# Nanobody mutations against a putative endonuclease from Cytophagales

The target is a putative endonuclease from Cytophagales.

Target sequence: MLVGLFEMTSNGNFSFLSSRLEGEIVSLFIRLFSIFKPVKQHNYFVYITTNPNKTTLYVGLTNDLPTRLDQHFENRGKFKTYAGRYFCFNLIYWERHQYIDHAIEREKEIKKWRREKKEALINAMNPEWNFLNEKVRD

Starting nanobody (VHH), numbered sequentially along the chain: EVKLVESGGGLVQPGGSLRLSCAASGFTFSLYNMGWYRQTPGKQRDLVADISSFGSTYYGDSVKGRFTISRDNTKNTVYLQMNSLKPEDTAVYYCAARSIRSPDYDYWGQGTQVTVSS

Computed backbone of the complex, before any changes:
């Protein structure tokens, strides 16, 4: 079983653990790098990844989605990051923003949502939850 | 069939106000960023304002503080409130739509004329 994916409820069901705090720390570092790094193309991506079994969601922000997805894959199984710890390297949703301020606001807003609302957003564009990693490469 | 239909243009005196509307159909409005552009003869179109699918706004420098973009996702409509109009605001105003995944506006309205006469 993946470390920290879920906890047992009193009814014997599994509930999905949120590590929003760790994800927020990683997202903060990405935001800081995006602010200080020159962005020649003005492309900011807010995205959602999941583990192979589609049980954990990770919300992220990057200006280079293919490279960031490679990083998630290389970090799989490493406990240093939330996406690595929970194997969230499969892309299931993404959107593009022209302005960094809008992307930051959007990422923060999505991270606050309950799971059902995140799923509704994913379902609106990717109802079969296909892994989109190859589609975003040039 | 995607349609963007602008309305609300017309003739107004300097210092006056107009409200433009753009009714959209043929796509899932909540998955699109919307914008207003304007063009005068012989010049490139200029960004006036845009608004993201979730409501964040951006304004061109020449209209900041005078114009307000808004959207109503229940009516599939984007608005441009234009206050303190100047003769240099005279142009054809276009509504535009782009997918939340696209860097480019894919759909454009036919435009509505705004004339600010001195």
């Amino acid at each position: 079983m993946l470390v920290g994916l879920f906890e047992m409820t009193s009814n014997g069901n599994f509930s999905f653990l949120s590590s929003r705090l760790e994800g927020e720390i990683v997202s903060l570092f990405i935001r800081l790098f995006s602010i200080f790094k020159p962005v020649k193309q003005h492309n900011y991506f807010v995205y959602i990844t999941t583990n192979p079994n589609k049980t954990t969601l990770y919300v992220g922000l990057t200006n280079d989605l293919p490279t960031r997805l490679d990083q998630h894959f290389e970090n799989r199984g490493k406990f240093k990051t939330y996406a690595g710890r929970y194997f969230c390297f499969n892309l299931i949703y993404w959107e593009r923003h022209q302005y960094i301020d809008h992307a930051i606001e959007r990422e923060k807003e999505i991270k606050k949502w309950r799971r059902e609302k995140k799923e509704a957003l994913i379902n609106a564009m990717n109802p079969e939850w296909n892994f989109l990693n190859e589609k975003v490469r040039d | 069939e995607v349609k963007l239909v602008e309305s609300g243009g017309g003739l107004v005196q300097p210092g006056g106000s107009l409200r433009l509307s753009c009714a959209a159909s043929g796509f899932t409005f909540s998955l699109y960023n919307m914008g207003w552009y304007r063009q005068t003869p012989g010049k490139q179109r200029d960004l006036v304002a845009d608004i993201s699918s979730f409501g964040s706004t951006y304004y061109g420098d020449s209209v900041k503080g005078r114009f307000t973009i808004s959207r109503d996702n229940t009516k599939n409509t984007v608005y441009l409130q234009m206050n303190s109009l100047k003769p240099e605001d005279t142009a054809v105003y276009y509504c535009a739509a782009r997918s939340i995944r696209s860097p480019d506006y894919d759909y454009w309205g036919q435009g509505t004329q705004v004339t600010v006469s001195s």

All structures and outcomes here come from computed predictions, and none has been measured.

## CDR2 and the surface around target Y99 and H102

The first mutant carries Y58R, replacing a binder CDR2 tyrosine that rests against target Y99. It scores below the starting design, which remains the running best. The arginine still lies against Y99 and adds a salt bridge to target D101. A likely explanation is that an exposed charge pair does not make up for losing the fit between aromatic rings.

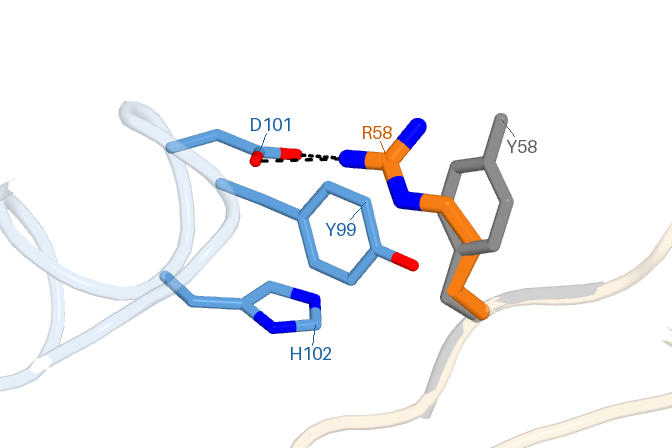
Y58R with target Y99, D101 and H102, showing the old side chain in gray, the new one in orange and target residues in blue. Throughout, dashed lines are the polar contacts of just the one model drawn; some don't hold up in repeat predictions, and the text doesn't count them.

D50G removes the side chain of binder D50, which both touches target Y99 and hydrogen bonds to it. Computed binding goes down sharply, and D50 stays. The mutant cannot be placed reliably on the target. Glycine has no group to replace the carboxylate, so the loss may reflect a missing anchor at Y99.

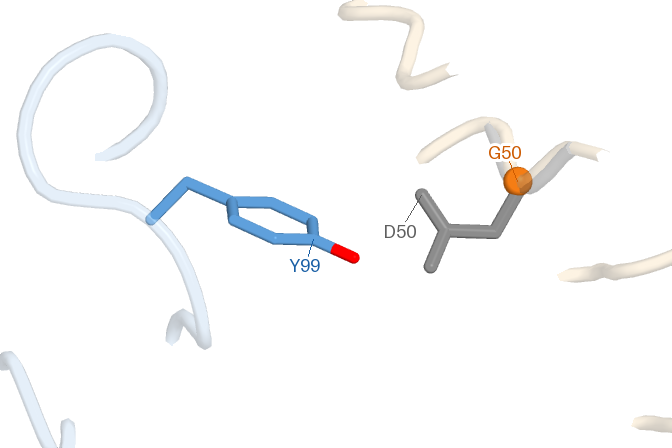
D50G beside target Y99.

Binder S56 sits against target H102 and hydrogen bonds to target E105, and S56D makes it acidic. This mutant is expected to be a much weaker binder and is dropped. Its position on the target is uncertain, but an aspartate here would plausibly repel the glutamate that serine pairs with.

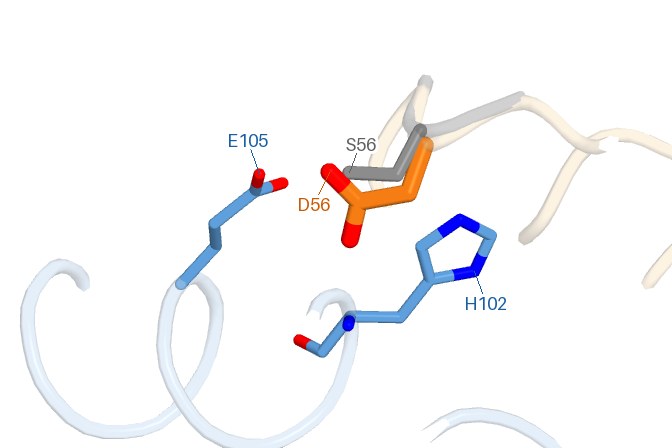
S56D with target H102 and E105.

## Binder F54 and the CDR3 contacts along the target strand

The next mutant combines F54Y, I100E and R101L. In CDR2, F54 contacts target H97, H102 and R106. In CDR3, I100 lies against target E95 and M125 and forms a backbone-to-backbone hydrogen bond with target R96, while R101 touches target W94 and M125 and hydrogen bonds to the W94 backbone. The combination scores far below the running best, and none of it is kept. No dependable complex emerges, and the effects cannot be separated, though a glutamate next to target E95 is one suspect.

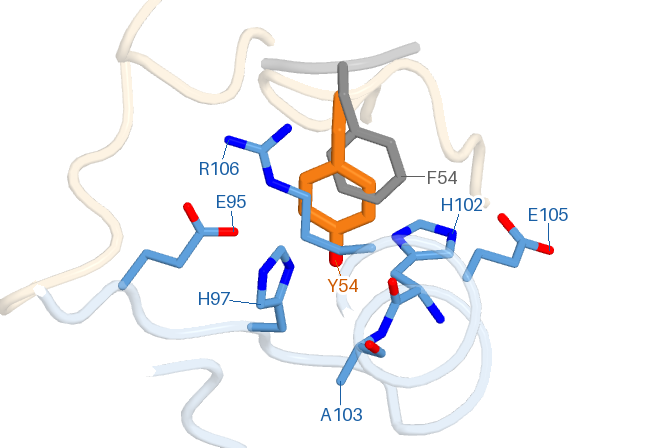
F54Y among target E95, H97, H102 and R106.

F54I, on its own, puts a branched aliphatic side chain where the binder's ring meets target H97, H102 and R106. It is predicted to bind far more weakly, so F54 stays. The new contacts are uncertain. Hydrophobicity alone seems insufficient, perhaps because histidine and arginine offer flat faces that suit a ring.

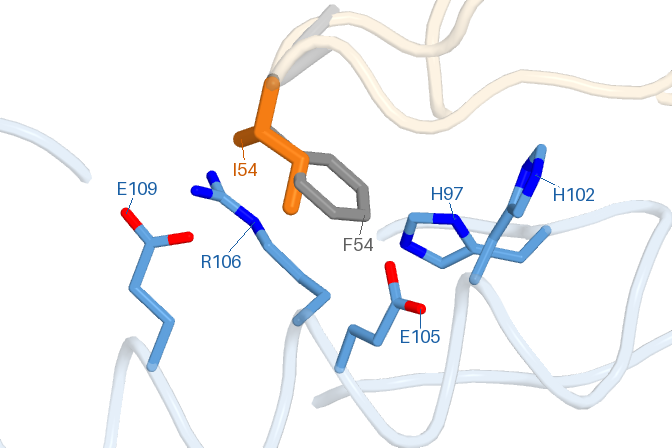
F54I with target H97, H102 and R106.

R101D reverses the charge of the binder residue that reaches target M125 and W94, including the W94 backbone. The result is greatly inferior by the score and is discarded. No clear binding arrangement is found. Aspartate is probably too short for the same packing, and its side chain cannot donate a hydrogen bond as arginine's can.

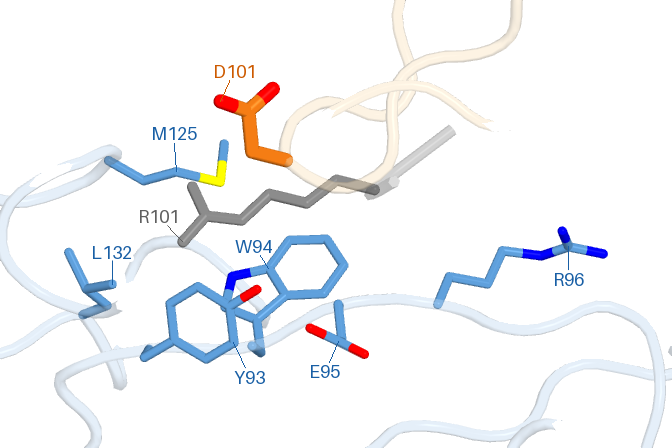
Binder R101D near target W94, E95, R96 and M125.

## The target helix and the loop around K40

S56Y places a large aromatic residue where the binder's serine contacts target H102 and E105. Computed binding goes up, and this mutant becomes the running best. The tyrosine lies against target H97, H102, E105 and R106, with hydrogen bonds to E109 and the R106 backbone. Binder F54 also gains contact with target E95. The ring probably fills space along the helix that serine leaves open, while carrying a hydroxyl out to new partners.

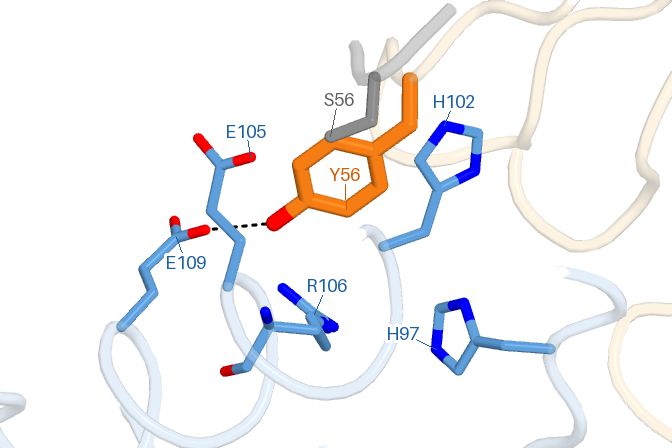
S56Y with target H97, H102, E105, R106 and E109.

In CDR3, P103Y replaces a proline that touches target R96. The mutant is predicted to bind more tightly, so Y103 joins Y56 in the running best. The tyrosine keeps the R96 contact and extends to a target loop, meeting K40 and N43 and hydrogen bonding to the Q41 backbone. Its longer reach is the likely benefit.

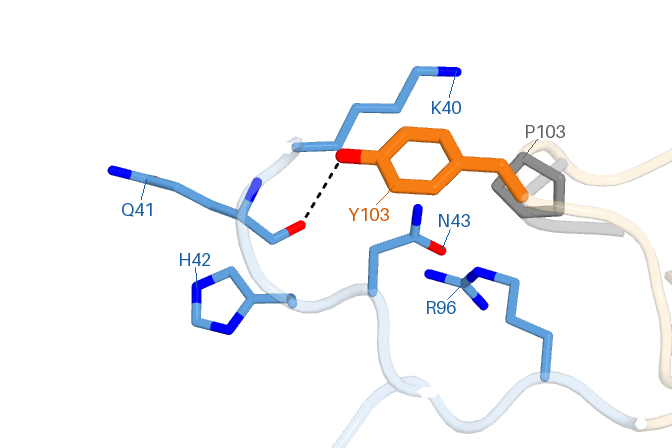
P103Y with target K40, Q41, N43 and R96.

## Backbone contacts at target R96 and H102

I100A shortens the binder side chain that rests on target E95 and M125, at the point where the binder's backbone pairs with that of target R96. It scores far below the running best, and isoleucine is retained. The complex is no longer predicted with confidence. Alanine could in principle make the same backbone bond, which suggests that the bulk of isoleucine matters too.

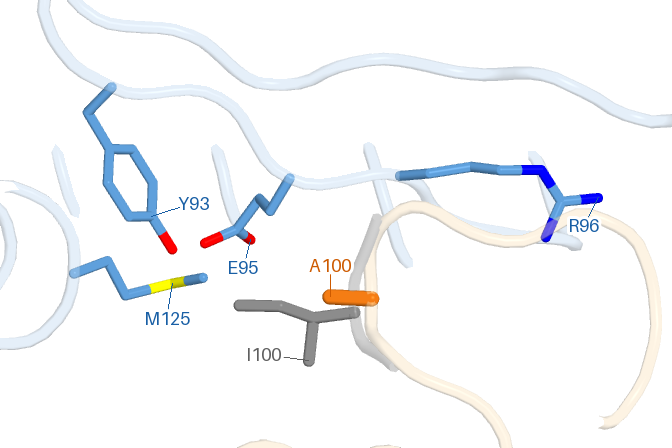
I100A with target Y93, E95, R96 and M125.

T57Q changes a CDR2 residue whose backbone hydrogen bonds to target H102. Computed binding is essentially unchanged, and the running best keeps T57. Glutamine makes the same bond, as might be expected of a contact that does not use the side chain.

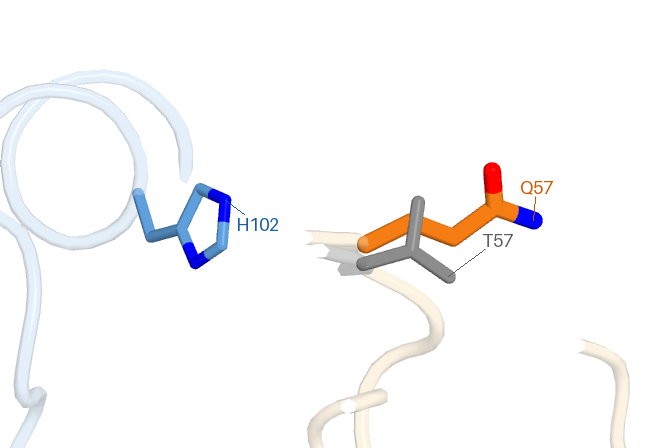
T57Q beside target H102.

## Side-chain contacts at the helix, Y99 and W94 of the target

Y56S restores the binder's original serine, removing the tyrosine that spans target H97, H102, E105, R106 and E109. The reversion is expected to be a weaker binder, so Y56 stays. Serine now touches only H102, without its earlier hydrogen bond to E105. This supports the idea that broad coverage of the helix helps, with or without binder Y103.

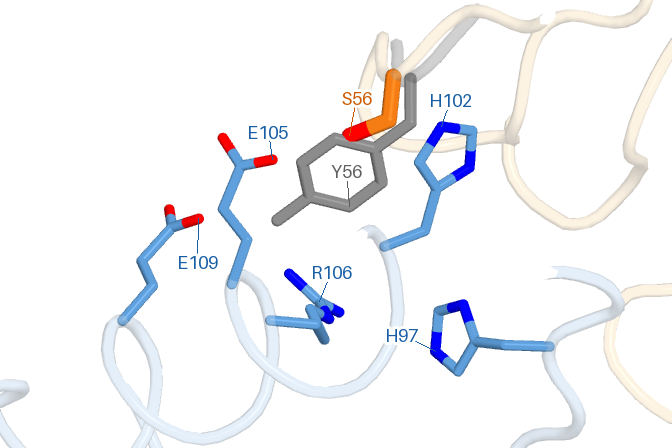
Y56S with target H97, H102, E105, R106 and E109.

D50G is now made in the binder carrying Y56 and Y103, again removing the aspartate that bonds to target Y99. Computed binding goes down steeply, and the mutation is left out. Glycine makes no lasting contact with the target, and binder T57 loses its backbone bond to target H102. D50 may therefore help seat the wider CDR2 loop, a role the added tyrosines apparently cannot cover.

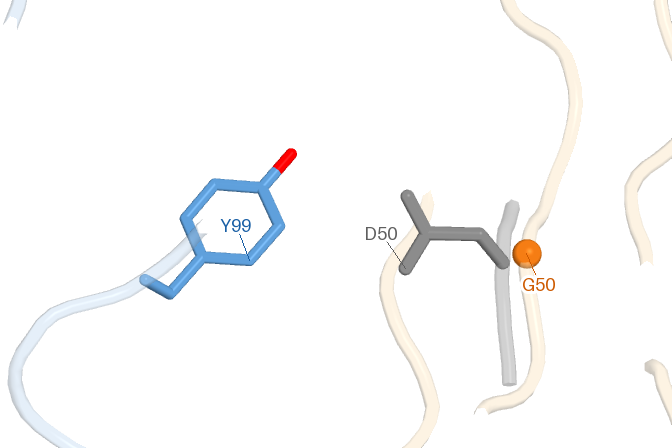
D50G and target Y99.

R101G removes the binder side chain that lies against target W94 and M125 and hydrogen bonds to the W94 backbone. The mutant is predicted to bind much more weakly and is set aside. Where it would sit on the target is unclear. Glycine offers no side chain for these contacts, and its flexibility may also loosen CDR3.

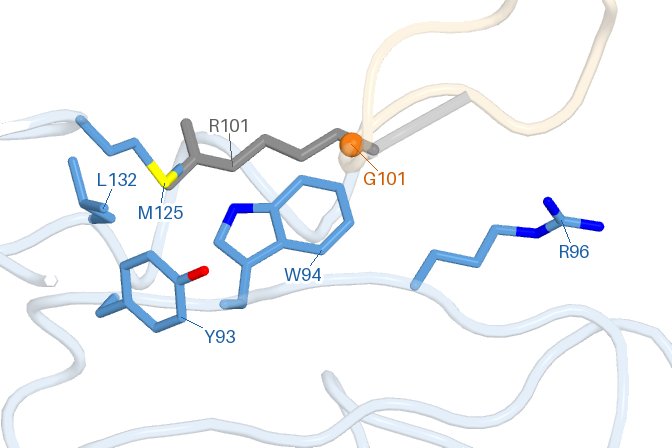
Binder R101G near target W94, R96 and M125.

Another mutant joins D50G with Y56F and Y103L. These remove the binder's carboxylate at target Y99, the hydroxyl near target R106 and E109, and the ring that reaches the target's K40 loop. It is far inferior by the score, and the running best stands. Its contacts cannot be assigned reliably. Because D50G alone causes a large drop, the result says little about the other two mutations.

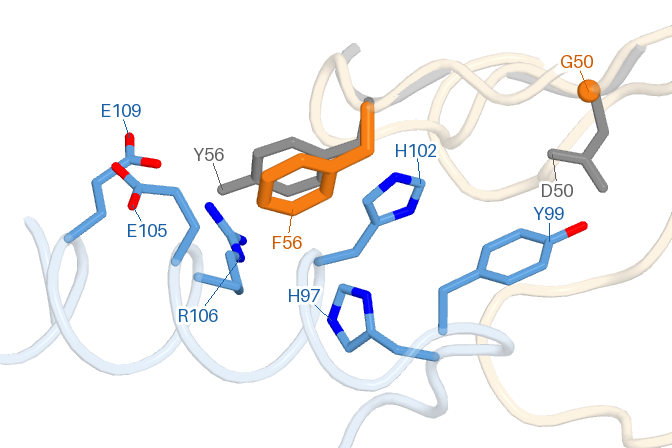
Y56F and D50G with target Y99, H102, E105, R106 and E109.

## CDR2 and CDR3 along the target strand from Y93 to Y99

S52T, S53A and R101Q come together in the next mutant. Neither CDR2 serine has a consistent contact with the target, while the binder's arginine touches target W94 and M125 and bonds to the W94 backbone. This mutant is superior by the score, and all three mutations enter the running best. Binder Q101 preserves the arginine's packing and hydrogen bond, T52 just grazes target H97 and H102, and A53 makes no lasting contact. A positive charge thus seems unnecessary at binder position 101. The contacts do not clearly explain the gain, and no single mutation can be credited with it.

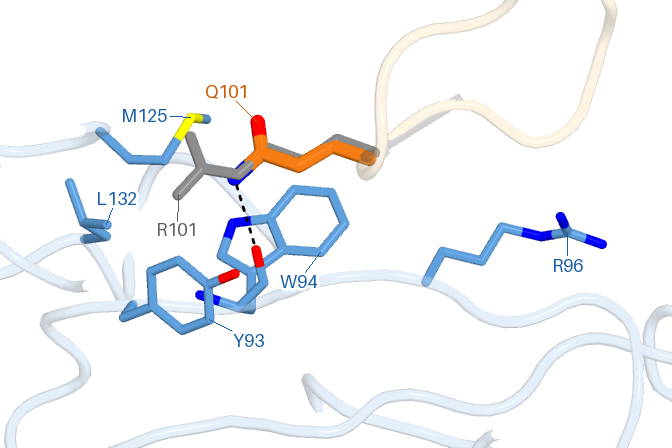
Binder R101Q with target W94, R96 and M125.

I100H puts a polar ring in place of the binder's isoleucine, which rests on target E95 and M125 and pairs with the R96 backbone. Computed binding goes down, so I100 stays. Histidine keeps those contacts and adds a hydrogen bond to target Y93, but binder Y103 no longer touches target K40. The ring may fit the methionine less well or nudge CDR3 out of place, outweighing the extra bond.

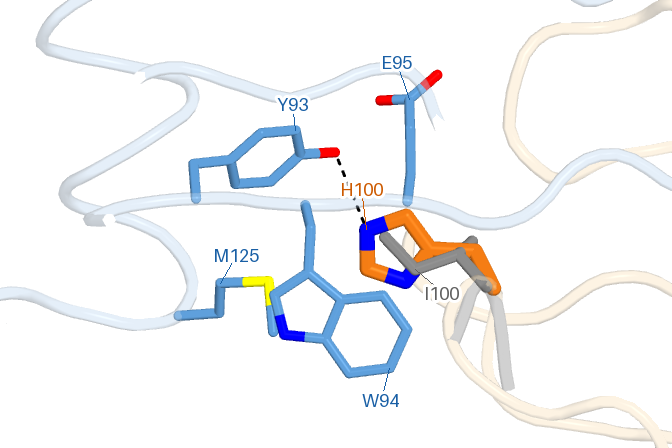
I100H with target Y93, W94, E95 and M125.

A mutant with Y58F, I100E and Y103Q alters both binder loops. Y58 touches target Y99, I100 meets target E95, R96 and M125, and Y103 lies against target K40, N43 and R96. It scores far below the running best, and none of its mutations is kept. The modelled complex is too uncertain to read contacts from. Repulsion between binder E100 and target E95 is again plausible, but I100E is never tested alone.

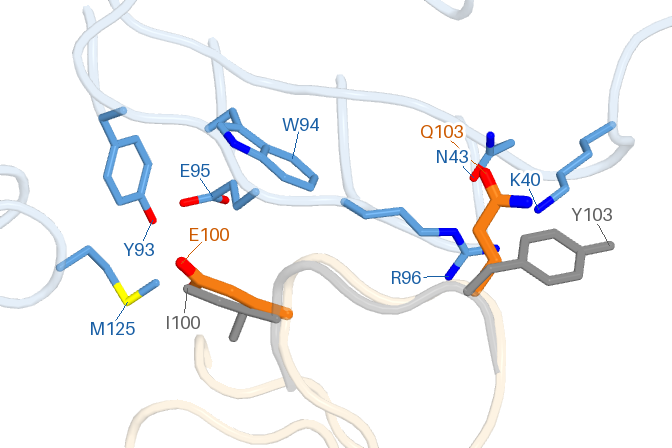
Y103Q and I100E with target K40, N43, E95, R96 and M125.

## The whole interface

The best design overall carries S52T, S53A, S56Y, R101Q and P103Y. It is expected to be a much stronger binder than the starting nanobody, and its interface is predicted with confidence.

Final nanobody sequence: EVKLVESGGGLVQPGGSLRLSCAASGFTFSLYNMGWYRQTPGKQRDLVADITAFGYTYYGDSVKGRFTISRDNTKNTVYLQMNSLKPEDTAVYYCAARSIQSYDYDYWGQGTQVTVSS

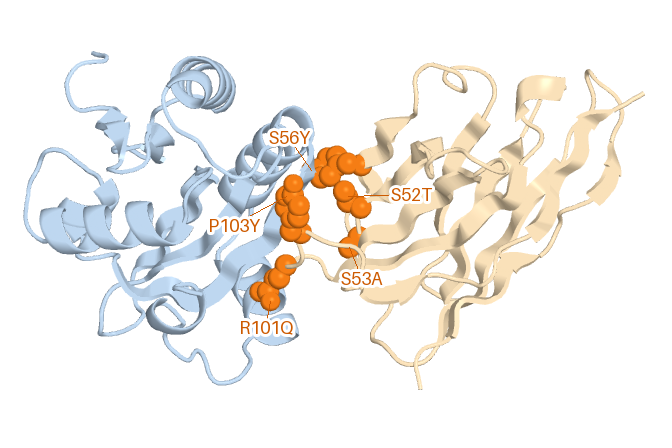
The final complex, with the target in pale blue, the binder in pale orange and the side chains that differ from the start as orange spheres.

In the binder's CDR2, the predictions favor an aspartate at 50 to hydrogen bond with target Y99, and a tyrosine at 58 to lie against the same residue. They favor a phenylalanine ring at 54, beside target H97 and R106, and a tyrosine at 56 that covers the target helix and bonds to E109. Position 57 acts through its backbone and accepts either threonine or glutamine.

In CDR3, they favor a bulky aliphatic residue, isoleucine, at 100 against target E95 and M125. Position 101 appears to need a long side chain that can donate a hydrogen bond to the target's W94 backbone, as glutamine and arginine both can. A tyrosine at 103 extends the interface from target R96 to K40 and N43.

The predictions argue against acidic residues at binder positions 56 and 101, and possibly at 100. They also disfavor trimming 50, 100 or 101 to a very small residue, and giving up the rings at 54, 56 or 58. An added salt bridge or hydrogen bond is no assurance of better computed binding, as Y58R and I100H show.